Changing a nanobody against PqqD

The target is coenzyme PQQ synthesis protein D (PqqD) from Actinomycetes, possibly a single domain of it. The site spans helices, strands and loops, and mixes nonpolar side chains with charged ones. The binder is a nanobody of 121 residues. All structures and binding effects here are computed, not measured.

Target sequence: MPDLARLDPAFPPVRPSRHVRATVTDDGAMLLDLRGRGRWYALPASGARWWRHLAAGATADQAAEAVAAHYRIDPTRVRADIQAMVADLLSRGLLEIVGRKRRRWWPW

Starting binder: QGQLVESGGGLVQPGGSLRLSCADAGDIYGDRAMAWYRQAPGKERELVARIPFASFIQYADFVKGRFTISRDNAKSTLYLQMNSLKPEDTAMYYCARPKSLVVDPNDKYYWGQGTRVTVSA

Backbone model:
């Protein structure tokens, strides 16, 4: 069971899916889904920055705070925007919830 | 979730100008893909102008230098400056963007309620 120090309902504990190959630059990110026929997705610079922090081990919330600091934007506004992106990435299987591998077979 | 709110439409004579605005609470970084579309009665919705997250701005062929898309990052607002308006520009004009920061080339954009532009002789 993933009993993280703090679970935020707006940010579940997530990590990049093992089926995703990401190319991240300062101008954006390309996410290639290796499942199936190789569908790809893009993130603008703001989303790419979030992804980079997450991939380096930050929590989703820590990554959101890093984006807010970089752009000097109200963290509340950034968190709301990132929440929508996280939900979208999860629905596409580009992120996975931390700890699912240890718990058993989840059907997704 | 930002809600797209278009404004600036109205009735104008041929040759006139209008400036459309779109408040997008979701583009606080100034790097989000955004577009203007239009739909005349009985016709399909068509692209007018696009700012992709890459640097290049795209315009539909019918624009022919008459319209300029731009954004003001401080206000999180997308604009469409329309000059030399013609009767065939009469349509509902919609601001549009992807539903989140994720860009899927196969997805349809999310768009607002639109603002009406009428160009009558």
């Amino acid at each position: 069971m993933p009993d993280l120090a703090r679970l935020d309902p707006a940010f579940p504990p997530v990590r990049p899916s093992r089926h995703v190959r990401a190319t991240v630059t300062d101008d954006g990110a390309m996410l290639l889904d290796l499942r199936g026929r190789g569908r790809w997705y893009a993130l603008p610079a703001s989303g790419a920055r979030w992804w980079r922090h997450l991939a380096a081990g930050a929590t989703a919330d820590q990554a959101a705070e890093a984006v807010a600091a970089h752009y000097r934007i109200d963290p509340t506004r950034v968190r709301a925007d990132i929440q929508a992106m996280v939900a979208d990435l999860l629905s596409r299987g580009l992120l996975e919830i931390v700890g699912r591998k240890r718990r058993r077979w989840w059907p997704w | 979730q930002g809600q797209l709110v278009e404004s600036g439409g109205g009735l104008v004579q041929p040759g006139g100008s209008l400036r459309l605005s779109c408040a997008d609470a979701g583009d606080i970084y100034g790097d989000r893909a955004m577009a203007w579309y239009r739909q005349a009665p009985g016709k399909e919705r068509e692209l007018v102008a696009r700012i992709p997250f890459a640097s290049f701005i795209q315009y539909a062929d019918f624009v022919k230098g008459r319209f300029t898309i731009s954004r003001d990052n401080a206000k999180s607002t997308l604009y469409l400056q329309m000059n030399s308006l013609k009767p065939e520009d009469t349509a509902m004009y919609y601001c549009a963007r992807p539903k989140s920061l994720v860009v899927d080339p196969n997805d349809k954009y999310y768009w607002g309620q639109g603002t009406r532009v009428t160009v009558s002789a």

Each step changes residues of the parent, meaning the best binder so far, and only a variant predicted to be better replaces it.

What is the predicted consequence of Y29N for binding? Reduced binding, so the parent stays. In the binder's CDR1, Y29 rests against target S46, Y71, I73 and D81 and hydrogen-bonds to D81. Asparagine holds no lasting contact, the pose shifts, and binder I28 and D31 lose some of their contacts too. The large ring probably anchors this loop.

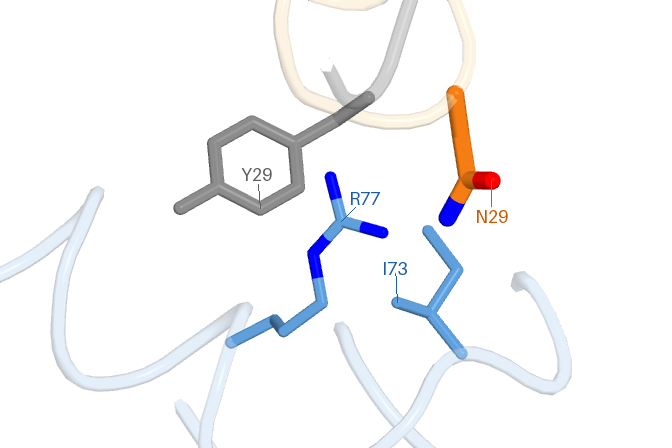
Y29N near target I73 and R77, with the old binder laid onto the new pose, the old side chain gray, the new one orange and target residues blue. Each close-up shows one of several predicted models, with close polar atoms joined by dashes; the text counts only contacts that most of the models share.

Is the D104Y variant predicted to bind less well than the parent? Yes, less well. In CDR3, binder D104 forms salt bridges with target R39 and R92 and lies against Y41. Tyrosine gives these up to touch target W40, which apparently cannot make up for losing a negative charge beside the arginines.

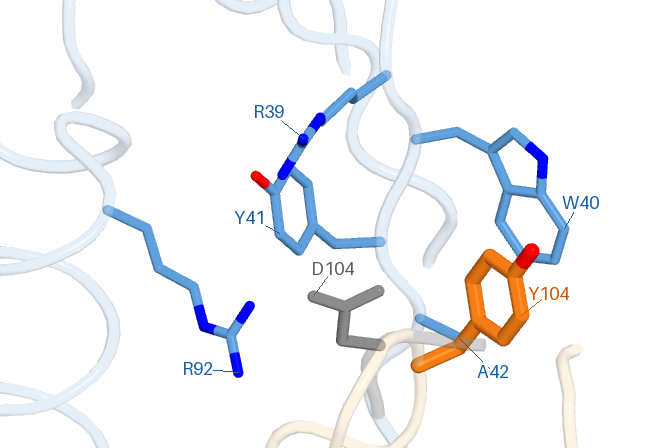
D104Y with target R39, W40, Y41 and R92.

Do Y29F and D107V together favour or disfavour binding? Neither, by prediction, so they are not kept. Binder F29 loses the hydrogen bond to target D81 but adds nonpolar contact with V67 and V78. In CDR3, D107V removes a salt bridge to target R92. The effects may each be small, or they may cancel.

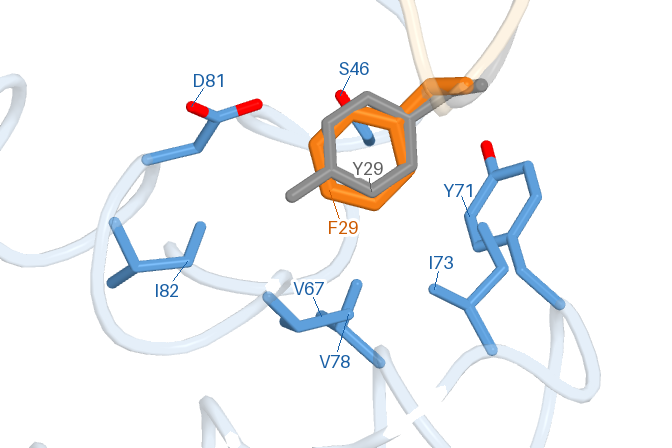
Y29F among target V67, Y71, I73, V78 and D81.

How do I28L, Y29F and P52L affect modelled binding? They enhance it, and all are carried forward. Binder L28 keeps contact with target I73, R77 and V78 and adds D81, while binder F29 again reaches target V67 and V78. In CDR2, L52 meets target W40, where proline had no stable partner. Fuller nonpolar packing is a plausible reason, though no single change can take the credit.

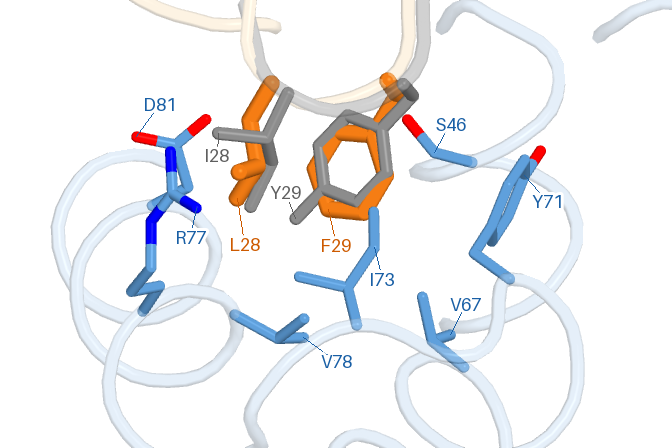
Y29F and I28L with target V67, Y71, I73, R77, V78 and D81.

Is a variant with F56M, L101H and V103L expected to bind less well? No, about as well, and the parent stays. Binder position 56, in CDR2, has no stable contact either way. In CDR3, H101 keeps target M85 and exchanges P44 for a hydrogen bond to D81. Binder L103 preserves the backbone hydrogen bond to target A42, a bond that needs no particular side chain.

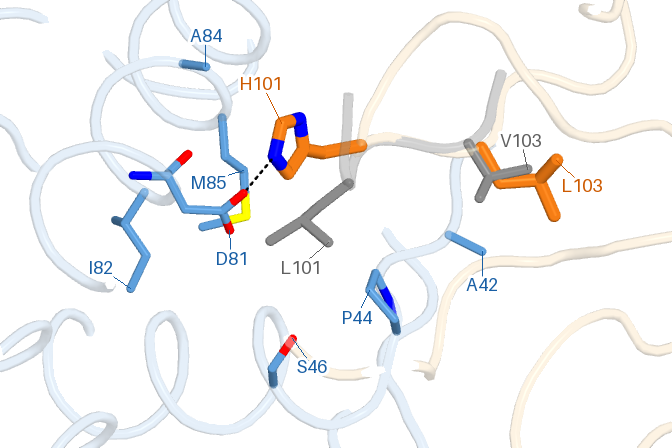
L101H and V103L with target A42, P44, D81 and M85.

Do P98A and V103T help or hinder binding? They are predicted to help, and this variant becomes the parent. Binder position 98, in CDR3, makes no lasting contact before or after. Binder T103 keeps the backbone bond to target A42 but no longer packs against it, and binder S55 gains contact with target D27 as some CDR3 packing is lost. These contacts do not clearly explain the gain.

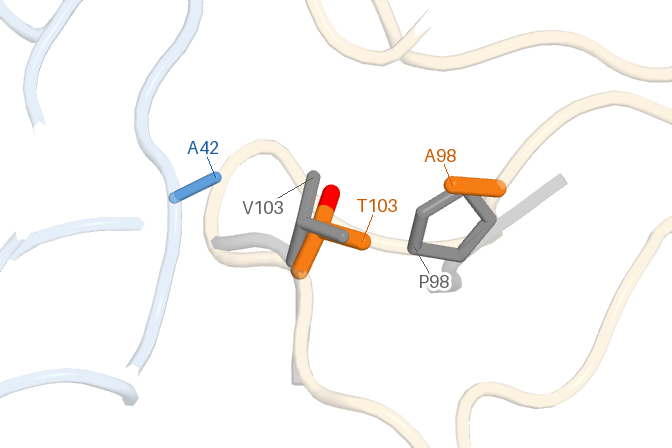
V103T and P98A with target A42.

What do L28D, A54S and V102I do to predicted binding? They greatly reduce it. Binder D28 forms a salt bridge with target R77, but gives up leucine's packing, including on target I73 and V78, and sits near the like charge of D81. In CDR2, S54 hydrogen-bonds to target D27, which alanine only rested against. In CDR3, I102 retains valine's contacts with target Y41, L43, D88 and L89. L28D is the likeliest cause, though it is not isolated.

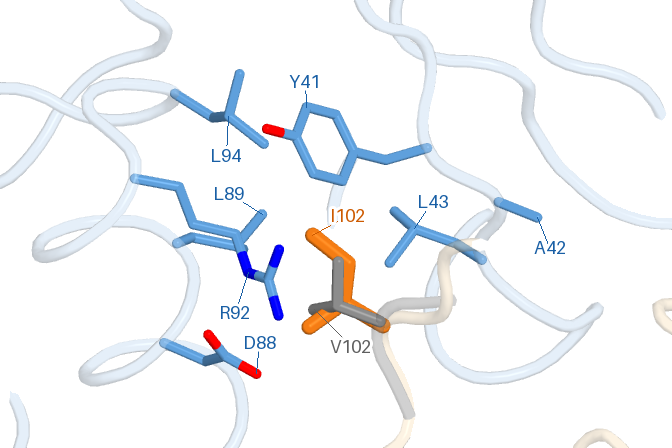
V102I among target Y41, L43, D88 and L89.

Does the F53G variant bind less well than the parent? Yes, far less well in the prediction. In this parent, the CDR2 ring of F53 covers target D27, G28, A29, M30 and A42. Glycine only grazes target D27 and P44, and binder S55 loses its hold on target D27. The ring seems both to cover this surface and to position its loop.

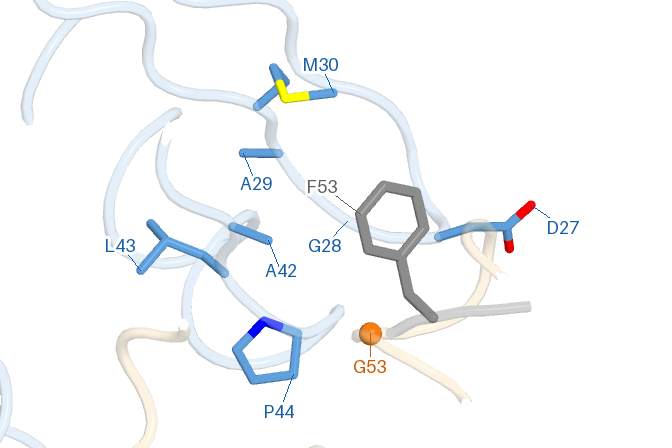
F53G with target D27, G28, A29, M30 and A42.

Does N106D favour or disfavour computed binding? It does neither and is not kept. Binder N106, in CDR3, has no regular partner, whereas aspartate forms a salt bridge with target R39, as binder D104 now also does. The cost of taking charged groups out of water may offset the new attraction.

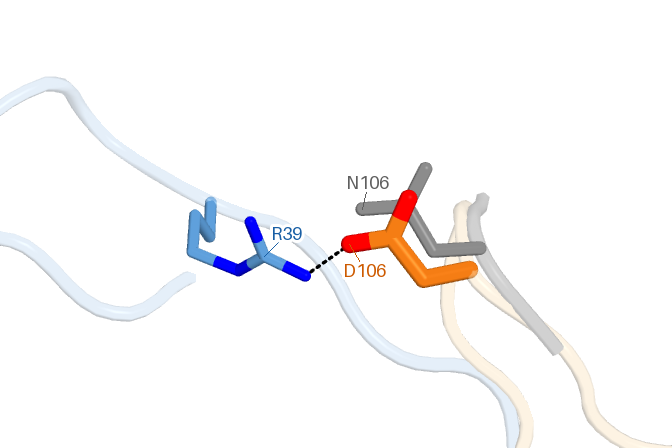
N106D with target R39.

What is the expected effect of A33G? Essentially unaltered binding, so the parent stays. Neither alanine nor glycine at this CDR1 position engages the target. Binder L28 slips off target D81 and binder S55 loses packing with target D27, at no evident cost.

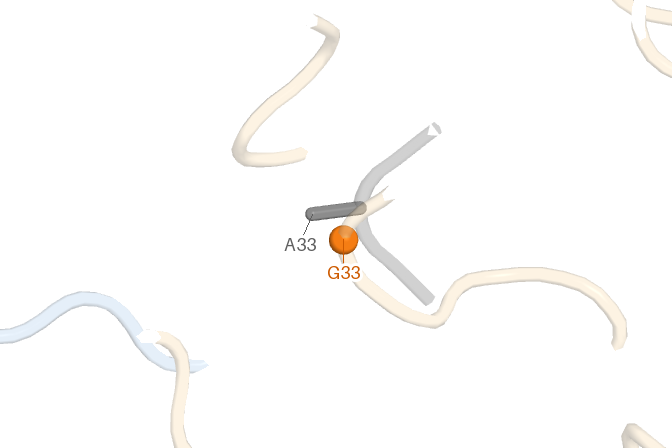
A33G, with no target residue near enough to draw.

With F29H, D31I and S100N, is binding predicted to be weaker? Yes, far weaker. In the parent, F29 sits among the target's helices, D31 in CDR1 hydrogen-bonds to target S46, and S100 in CDR3 hydrogen-bonds to target D88. The variant cannot be placed reliably, so its contacts are unknown. A more polar ring at 29 and a side chain unable to hydrogen-bond at 31 could both contribute.

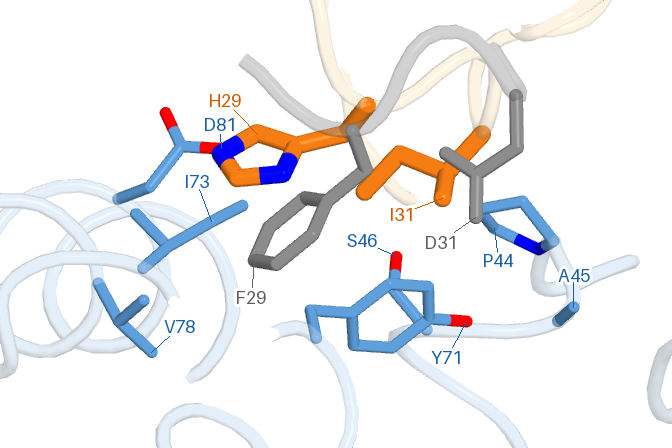
F29H and D31I, with the variant laid onto the parent's pose, near target P44, S46, Y71, I73 and D81.

Do F53L and A54R work for or against binding? Against it, as modelled. Binder L53 merely brushes the surface around target G28, M30 and A42 that phenylalanine covers. Binder R54 stays against target D27 and adds a salt bridge to it, which seemingly does not compensate for the missing ring.

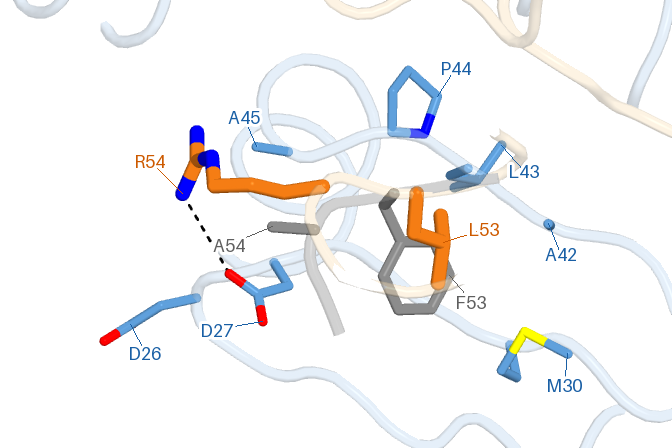
F53L and A54R with target D27, M30, A42 and P44.

What follows for binding from F53K, A54R and F56M? A large predicted reduction. Binder K53 hardly reaches target D27 and G28, and R54 this time finds no stable partner. Binder F56 touches target M30 and W40 in this parent, while methionine keeps only M30. Loss of the ring at 53 fits the earlier steps, but the other changes may share the blame.

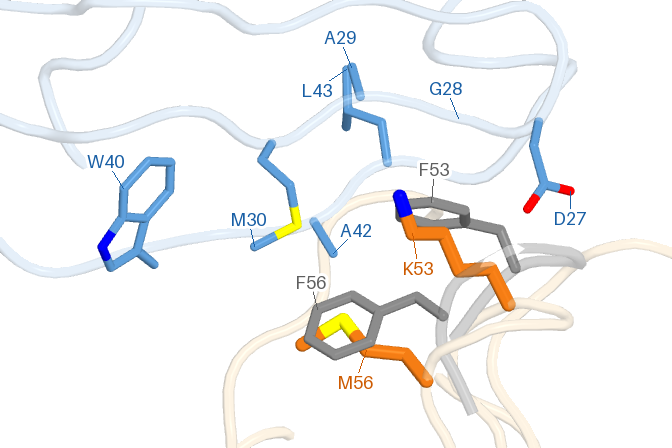
F53K and F56M with target D27, G28, M30 and W40.

Is the variant with L28F, F29L and F53L expected to bind less well? Yes, much less well. Binder F28 keeps the same partners as leucine. Binder L29, however, loses target V67, V78 and D81, and binder L53 retains only target G28. Leucine is nonpolar too, so the size and flat shape of the rings at 29 and 53 probably matter.

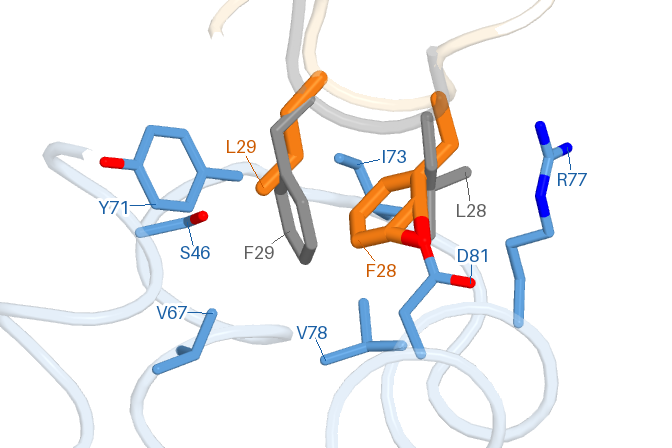
F29L and L28F with target V67, Y71, I73, R77, V78 and D81.

Is L101D favourable or unfavourable for binding? Neither, by computation, and the parent stays. Aspartate lies against target P44 and M85 as leucine does, despite the nearby negative charge of target D81. Together with the histidine variant, this suggests that binder position 101 is tolerant.

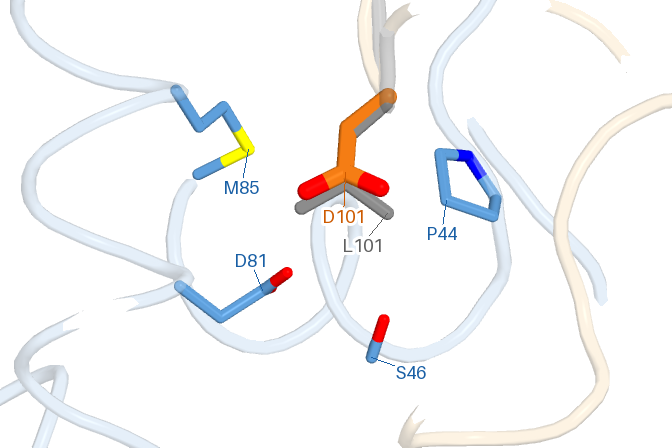
L101D with target P44, D81 and M85.

How does predicted binding respond to D31Q and L101K? It falls sharply. Binder Q31 loses aspartate's hydrogen bonds to target S46 and only skims P44 and S46. Binder K101 trades target M85 for a salt bridge with D81, while binder L28 and F29 lose some packing. Since position 101 accepts other residues, D31Q is the stronger suspect, although lysine could also disturb CDR1.

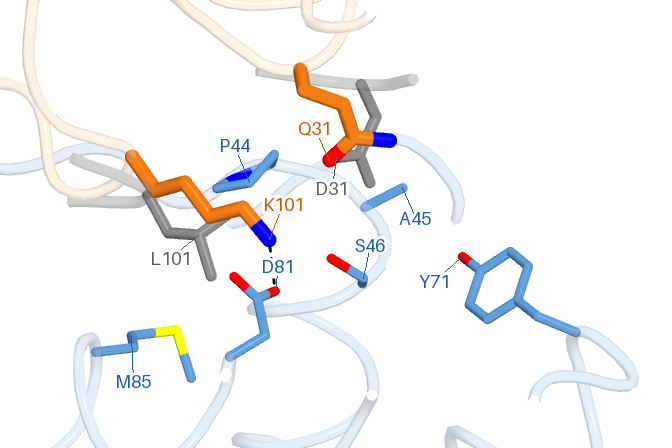
L101K and D31Q with target P44, S46, D81 and M85.

Do F53Y and S55Q give weaker modelled binding than the parent? Yes, they do. Binder Y53 keeps target D27, G28 and A42 but loses A29 and M30. In CDR2, Q55 lacks serine's hydrogen bond to target D27 and makes only glancing contact with T25 and D27. The added hydroxyl, the longer glutamine or both may fit poorly.

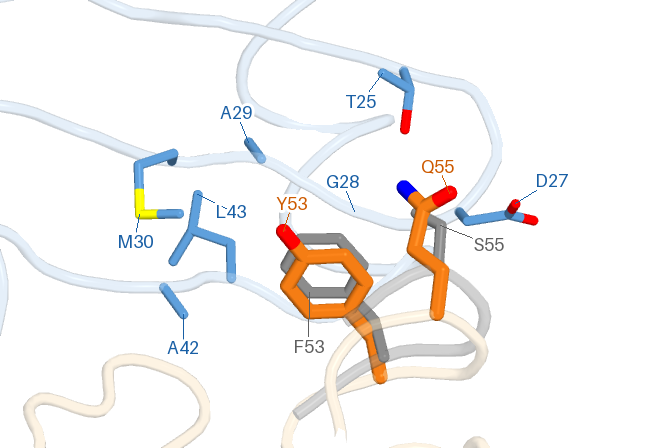
F53Y and S55Q with target T25, D27, G28, A29, M30 and A42.

Does D107T favour or disfavour binding? It favours predicted binding and is carried forward. Binder D107 pairs with target R92 in the starting design, but has no lasting contact in this parent, and neither does threonine. Elsewhere, binder F56 loses contact with target W40. The contacts leave the improvement unexplained.

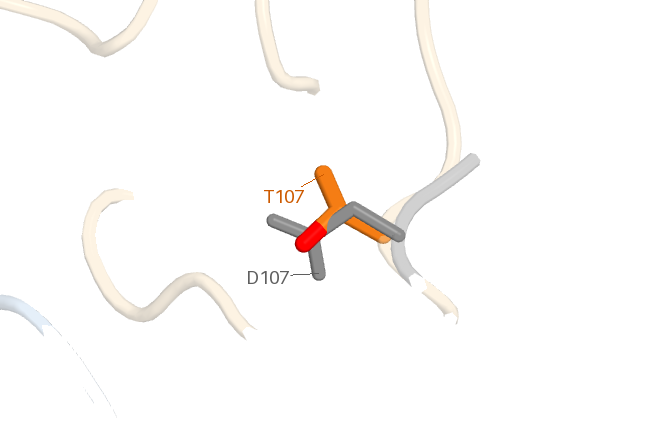
D107T, with no target residue near enough to draw.

What is the computed consequence of F29Q, L52I and D104Y? Greatly reduced binding. Binder Q29 hydrogen-bonds to target D81 but loses the ring's packing, and neighbouring L28 loses much of its own. Binder position 52 moves from target A42 to W40. Binder Y104 stays on target Y41 but replaces the salt bridge to R92 with packing and a hydrogen bond. Earlier single changes point to both 29 and 104 as likely causes.

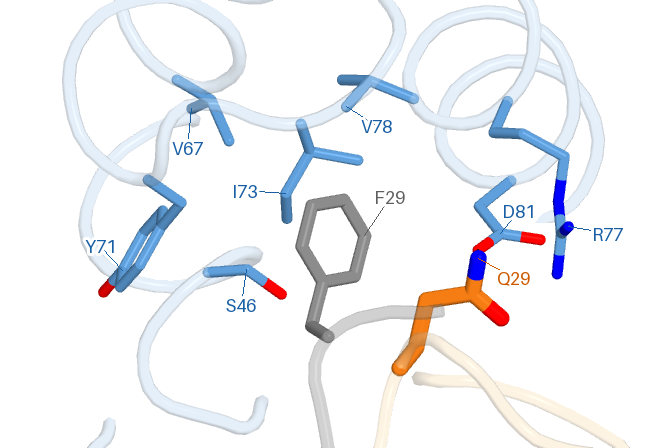
F29Q among target S46, V67, Y71, I73, V78 and D81.

The best design overall carries I28L, Y29F, P52L, P98A, V103T and D107T. It is predicted to bind far better than the starting binder, and its interface is modelled with confidence.

Final binder: QGQLVESGGGLVQPGGSLRLSCADAGDLFGDRAMAWYRQAPGKERELVARILFASFIQYADFVKGRFTISRDNAKSTLYLQMNSLKPEDTAMYYCARAKSLVTDPNTKYYWGQGTRVTVSA

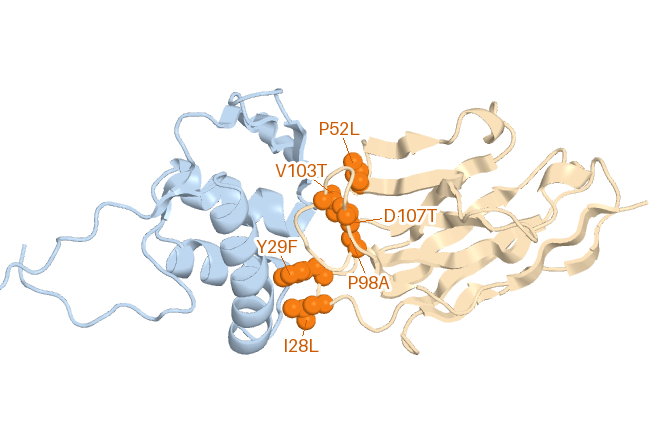
The final complex, with the target pale blue, the binder pale orange and side chains that differ from the start as orange spheres.

Against this target, the predictions favour aromatic anchors at binder positions 29 and 53. Phenylalanine at 29 fits among target V67, Y71, I73 and V78, with tyrosine also serviceable, beside a nonpolar residue at binder position 28. Phenylalanine at 53 covers target D27 to M30 and A42, beside binder S55, which hydrogen-bonds to target D27.

The favoured designs also keep binder D31 bonded to target S46, binder R32 paired with target D81, and binder S100 bonded to target D88. Further along CDR3, nonpolar V102 lies against target Y41, L43 and L89, the binder backbone at 103 bonds to target A42, and acidic binder D104 pairs with target R92. Binder positions 33, 101, 103 and 106 allow some variety, and threonine is preferred to aspartate at 107.

The predictions argue against shrinking either anchor or replacing D104 with tyrosine. Less certainly, because the changes come in groups, they argue against an acid at 28, polar histidine or glutamine at 29, and replacing D31. They give no support to trading close packing for an extra salt bridge.